Target, an ECF-subfamily RNA polymerase sigma-70 factor from Chitinophaga (possibly one domain of it): MPANEGLTDEELLLLLQSDDETALTVLYKRHWQPLFLQAYQVLKDKEACKDLVQELFTELWQKSRRIQLTVSLKAYLSASIRYKVFRHIRQNPVREELFDHLATRMDTASPESELAVKELQTLLNTLIETLPDKCREIFRMSREQHLSYKEIAIRLNVSVKTVENQISIAIRKLRSALGYVLLLIFFVKS

Starting design, a 63-residue minibinder: MYTLEELEAALLVVENRGVDHKEYKRLFKKFKKAVKEGDEEKAEKYNKKLNKEFIKIAPSDSQ

The predicted pose of the binder on its target:
Amino acid sequence: MPANEGLTDEELLLLLQSDDETALTVLYKRHWQPLFLQAYQVLKDKEACKDLVQELFTELWQKSRRIQLTVSLKAYLSASIRYKVFRHIRQNPVREELFDHLATRMDTASPESELAVKELQTLLNTLIETLPDKCREIFRMSREQHLSYKEIAIRLNVSVKTVENQISIAIRKLRSALGYVLLLIFFVKS
Amino acid sequence: MYTLEELEAALLVVENRGVDHKEYKRLFKKFKKAVKEGDEEKAEKYNKKLNKEFIKIAPSDSQ
Repeated sequence: MPANEGLTDEELLLLLQSDDETALTVLYKRHWQPLFLQAYQVLKDKEACKDLVQELFTELWQKSRRIQLTVSLKAYLSASIRYKVFRHIRQNPVREELFDHLATRMDTASPESELAVKELQTLLNTLIETLPDKCREIFRMSREQHLSYKEIAIRLNVSVKTVENQISIAIRKLRSALGYVLLLIFFVKS
Repeated sequence: MYTLEELEAALLVVENRGVDHKEYKRLFKKFKKAVKEGDEEKAEKYNKKLNKEFIKIAPSDSQ
């Protein structure tokens, strides 16, 4: 079967609608990694991202005949994984205003309005002030001064392992207050 | 900001799931009109509203 790997997404979708399992395999191989990375950029949970991508292609197989695309398949798959990521996030609820900021950042890496970003930064700064002193110092050196763990270790005369442990403590405490997704956005944007 | 194609793709996703998408569809029509008229301020306004609506209807419905 020489044909399927050279076909467009639209041609493969038509074959999929005719129950061609080989078309599904080609579409999966072509698209899984961009979709996985889109989800992983937000969730940072490899198993969850794998599950969401797998679910997406299972649904595509099952419902292909019901899909009438007026857009590219790539755009449809990207919107589909975005929907699944937001559904997954609701298992770890955050404040509603912060959820809106997360969603905007996920879509294009485009910036939100300055006011909304300022409000999120203020909330995050307040929570950072609740960290133990050493933990806060190391977190700010890493996040705000963009220092590597080695540079922090040298400046504070501690081991790199100590720096790693303190960053882990900071992330855990902030995650319990804000949720995993919000911390990813702050680490990724800087 | 999402492109017109990305916002239309999101509409198709919510339509295919059978969730209440009336507000998204209403906003999408207004966004398309703003783009057609070259009203960049309204286009940006509805772009943001569409994103918020998509997130609102992205469901708690794992049923």

The site centered on the target's helical stretch from A75 to R90 and the preceding loop, L69 to S72. The binder's first helix lay against that loop and the target's Y76 and Y83, while its third helix met the target's R82, Y83 and F86. All structures and binding effects described here were computed, and none was measured.

## Step 1: R17F and K56L

Together, R17F and K56L were predicted to impair binding severely. In the binder's first helix, R17 had formed a salt bridge with the target's E59, whereas phenylalanine kept only the contact with the target's Y83. Binder position 56 had little contact to lose. The pose also shifted, and the parent sequence was retained.

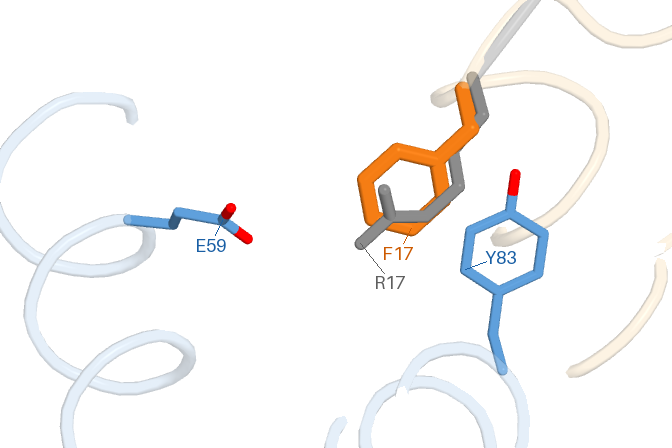
R17F with target E59 and Y83, the old binder laid onto the new pose; in close-ups the old side chain is gray, the new one orange and target residues blue. In every panel, a dashed line is a polar contact in that particular model; a bond that most other predictions lack is treated as absent in the text.

## Step 2: E5D and R17H

The variant with E5D and R17H was expected to be a weaker binder. Binder E5 had rested on the target's V71 and A75 and hydrogen-bonded to its S72. Aspartate, one carbon shorter, only grazed V71. Histidine at 17 gave up the salt bridge, so either mutation could have been responsible.

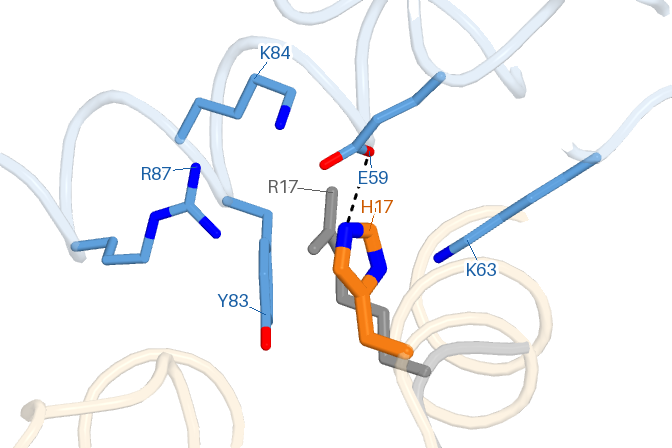
R17H with target E59, K63, Y83, K84 and R87.

## Step 3: L12Q and R17E

L12Q with R17E was predicted to improve binding, and the variant became the parent sequence. Glutamine kept leucine's packing against the target's L69 and Y76 and added hydrogen bonds to the backbone of Q68 and T70. The charge reversal at binder position 17 removed like-charge encounters with the target's K84 and R87 and made a salt bridge to its K63, although it put an acid near E59. Both mutations plausibly helped.

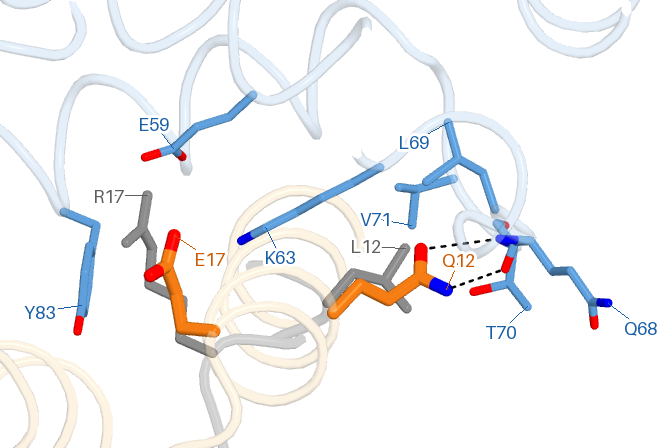
L12Q and R17E with target E59, K63, Q68, L69, T70, V71 and Y83.

## Step 4: E8K and A9M

With E8K and A9M, the design was predicted to bind far worse, and it could not be placed reliably on the target. In the parent, binder E8 hydrogen-bonded to the target's T70, and binder A9 sat against its V71 and A75. Methionine may have been too bulky there, though the charge reversal may also have mattered.

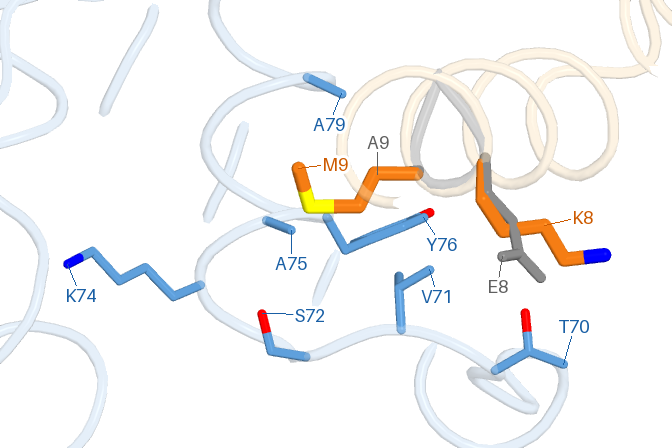
A9M and E8K, laid onto the earlier pose, with target T70, V71, S72, K74, A75, Y76 and A79.

## Step 5: E8D and N16Q

E8D and N16Q gave what was expected to be a weaker binder. The shorter acid lost the hydrogen bond to the target's T70, and the longer amide lost those to its Y76 and K63. Binder Q12 also slipped away from the target's Q68 and L69. Keeping the functional groups was apparently insufficient when their reach changed.

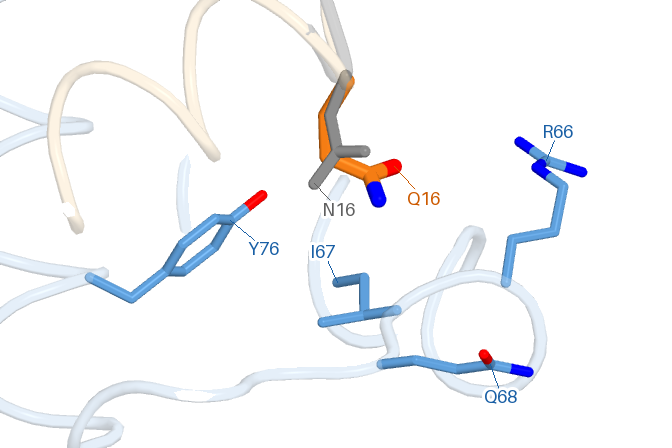
N16Q with target R66, I67, Q68 and Y76, the old binder laid onto the new pose.

## Step 6: N16W and F54L

Pairing N16W with F54L was predicted to impair binding sharply. Tryptophan leaned on the target's K63 and R66 but kept neither of asparagine's hydrogen bonds. In the binder's third helix, F54 had spanned the target's R82, Y83 and F86, while the smaller leucine reached only F86. Both helices thus lost contacts.

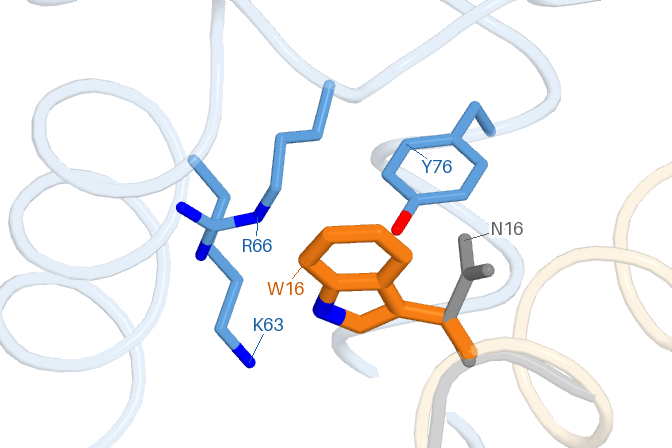
N16W with target K63, R66 and Y76, the old binder laid onto the new pose.

## Step 7: E17L and I55M

The design carrying E17L and I55M was predicted to bind worse. Leucine still touched the target's Y83 but could not form the salt bridge with its K63. Methionine stayed on the target's F86 and exchanged F99 for A103. The lost charge pair was a plausible cause, although it was not isolated.

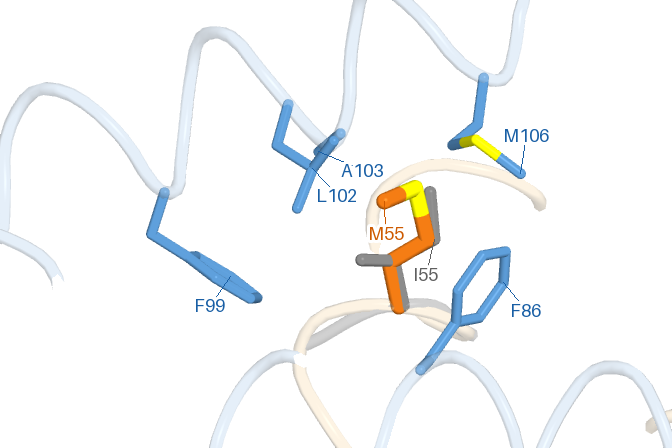
I55M with target F86, F99, L102, A103 and M106, the old binder laid onto the new pose.

## Step 8: N16H and S60A

N16H and S60A were predicted to improve binding, and both entered the parent sequence. Histidine gave up the backbone hydrogen bond with the target's K63, but kept the bond to Y76 and added packing against I67 and Y76. Its compact polar ring seemed suited to doing both. Binder position 60 made no lasting contact either way, though alanine could have helped by stabilizing the helix.

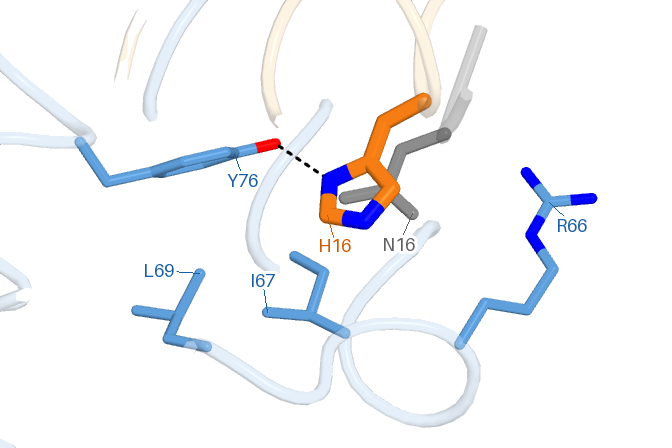
N16H with target R66, I67, L69 and Y76.

## Step 9: Y2F and Q12L

Introducing Y2F and Q12L was predicted to impair binding. Without its hydroxyl, binder residue 2 lost a hydrogen bond to the target's D107 and touched F187 instead. Restoring leucine at 12 preserved the packing but removed the hydrogen bonds to the target's Q68 and T70. This agreed with step 3 in suggesting that the loop rewarded a polar partner.

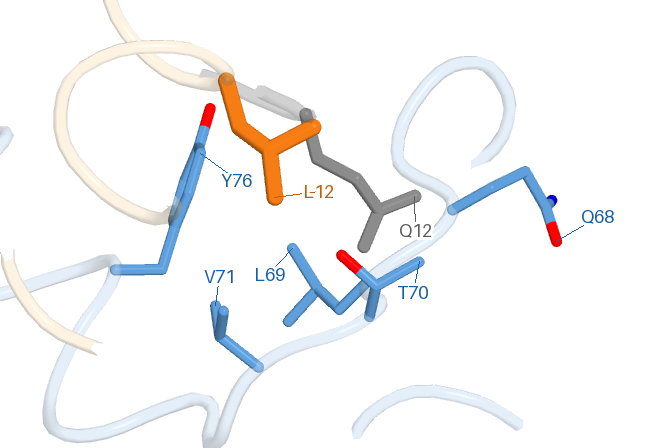
Q12L with target Q68, L69, T70, V71 and Y76.

## Step 10: E5W and V13S

The E5W and V13S variant was expected to be a much weaker binder, with no dependable placement on the target. Binder V13 had nestled among the target's Y76, A79, S80 and Y83, a space that small, polar serine would probably fill poorly. Tryptophan also replaced the carboxylate that had bonded to the target's S72.

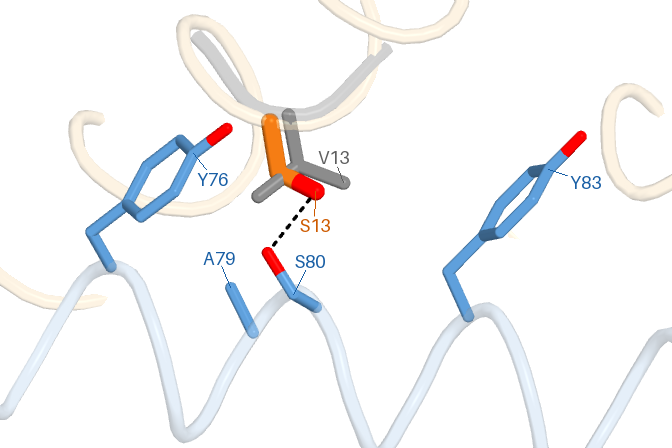
V13S with target Y76, A79, S80 and Y83.

## Step 11: A9V

A9V alone was predicted to impair binding drastically, leaving the pose uncertain. Alanine's methyl group had fitted against the target's V71 and A75. Valine's two extra carbons probably left the binder's first helix unable to sit as close, which would also account for methionine in step 4.

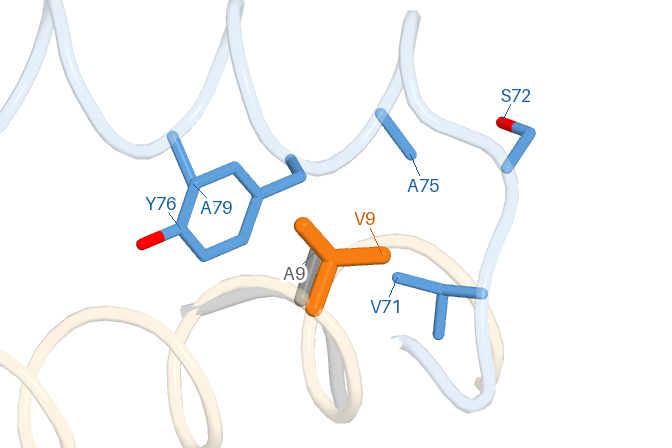
A9V, laid onto the earlier pose, with target V71, S72, A75, Y76 and A79.

## Step 12: E5D and V14I

E5D, this time with V14I, was predicted to bind worse. As in step 2, aspartate lost the hydrogen bonds to the target's S72 and most of the nearby packing. Isoleucine touched the target's Y83 just as valine had, making the shortened acid the likelier cause.

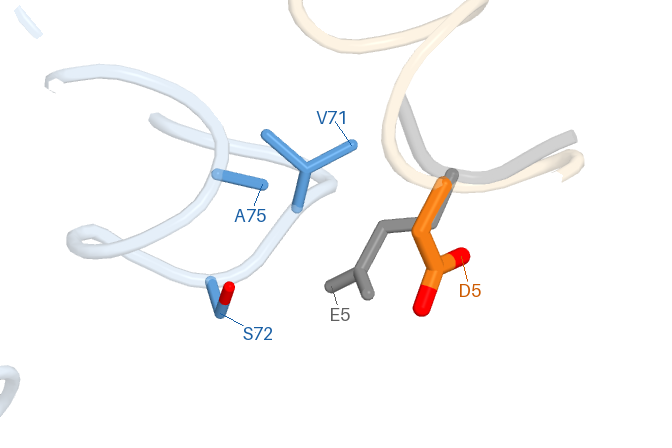
E5D with target V71, S72 and A75.

## Step 13: P59L

P59L by itself was expected to make a stronger binder, and it joined the parent sequence. Proline, late in the binder's third helix, had only rested against the target's R90. Leucine reached the target's L123 and L127 and made a backbone hydrogen bond with R90. Binder I55 moved from the target's F99 to T122 and L123, and binder D61 gained a hydrogen bond to Y83. The added hydrophobic packing probably outweighed the losses, which included the contact of binder F54 with the target's F86.

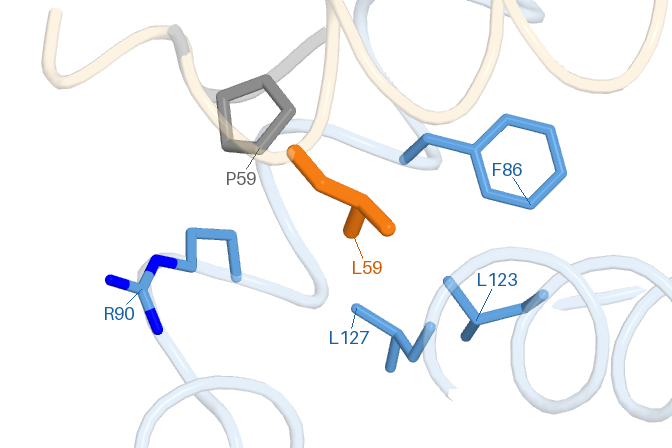
P59L with target F86, R90, L123 and L127, the old binder laid onto the new pose.

## Step 14: E8L and A9G

Combining E8L with A9G was predicted to impair binding. Leucine kept the contact with the target's V71 but lost the hydrogen bond to T70. Glycine only skimmed the surface that alanine had covered and may have loosened the helix, suggesting that binder position 9 could be underfilled as well as crowded.

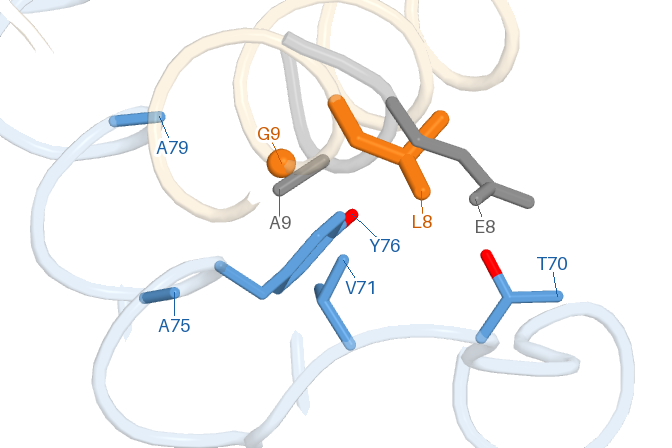
A9G and E8L with target T70, V71, A75, Y76 and A79.

## Step 15: I55V and D61Y

With I55V and D61Y, the result was expected to be a weaker binder. Valine retained the target's F86 but fell short of T122 and L123. In the binder's tail, tyrosine lay against the target's R90, giving up aspartate's salt bridge with R87 and hydrogen bond to Y83. Either loss could have been costly.

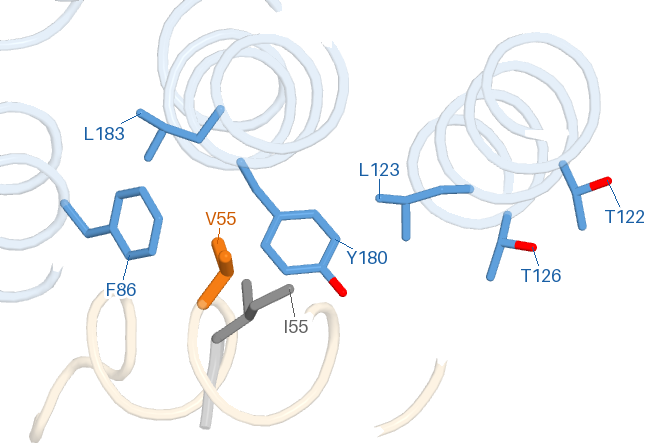
I55V with target F86, T122, L123, T126, Y180 and L183.

## Step 16: A58Y and Q63L

A58Y together with Q63L was predicted to bind much worse. Tyrosine met the same target residues as alanine, Y83 and F86, but the pose shifted, and binder V14, N51 and I55 each lost a contact. Binder Q63 had only brushed the target, so crowding at position 58 seemed the likelier explanation.

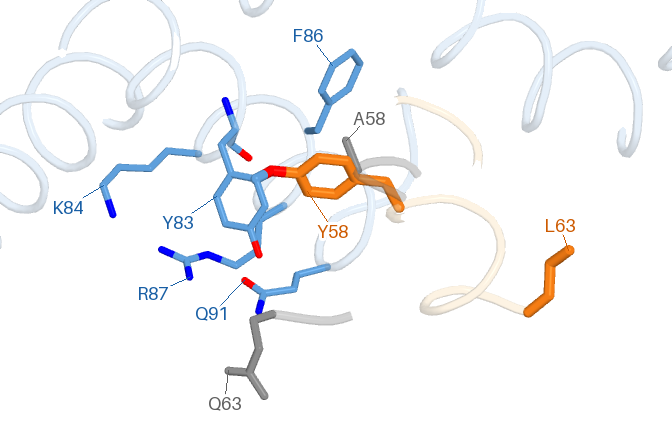
A58Y and Q63L with target Y83, K84, F86, R87 and Q91.

## The final design

The best design was the parent sequence from step 13, carrying L12Q, N16H, R17E, P59L and S60A. It was predicted to bind far better than the start, with a confidently modelled interface.

Final sequence: MYTLEELEAALQVVEHEGVDHKEYKRLFKKFKKAVKEGDEEKAEKYNKKLNKEFIKIALADSQ

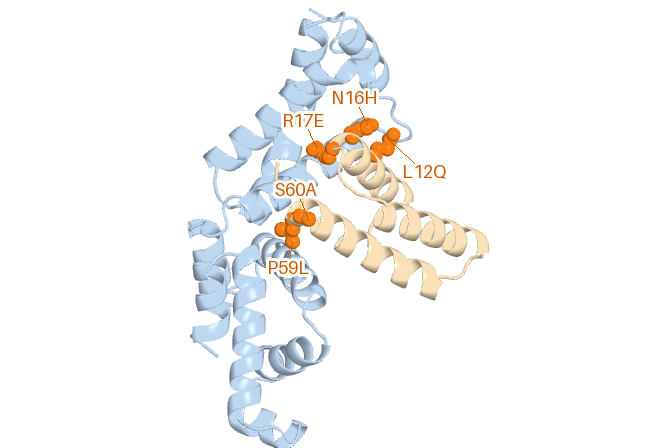
The final complex, with the target pale blue, the binder pale orange and side chains that differ from the start as orange spheres.

## What the target wanted

Along the target's loop from I67 to S72 and the adjacent Y76, the predictions favored side chains that both packed and hydrogen-bonded: binder E5, E8, Q12 and H16. Shorter acids at 5 and 8 lost those bonds. Glutamate was favored at binder position 17, where it finally paired with the target's R87, as did binder D61.

Against the target's helix, the predictions favored closely fitted nonpolar residues: alanine at binder positions 9 and 58, valine at 13 and phenylalanine at 54. Binder I55 and L59 extended that packing to the target's L123 and its neighbors.

The predictions argued against added bulk at 9 and probably 58, smaller side chains at 13, 54 and 55, and hydrophobic replacements for the polar contacts. Only A9V and P59L were tested alone, so the other preferences were inferred from paired mutations.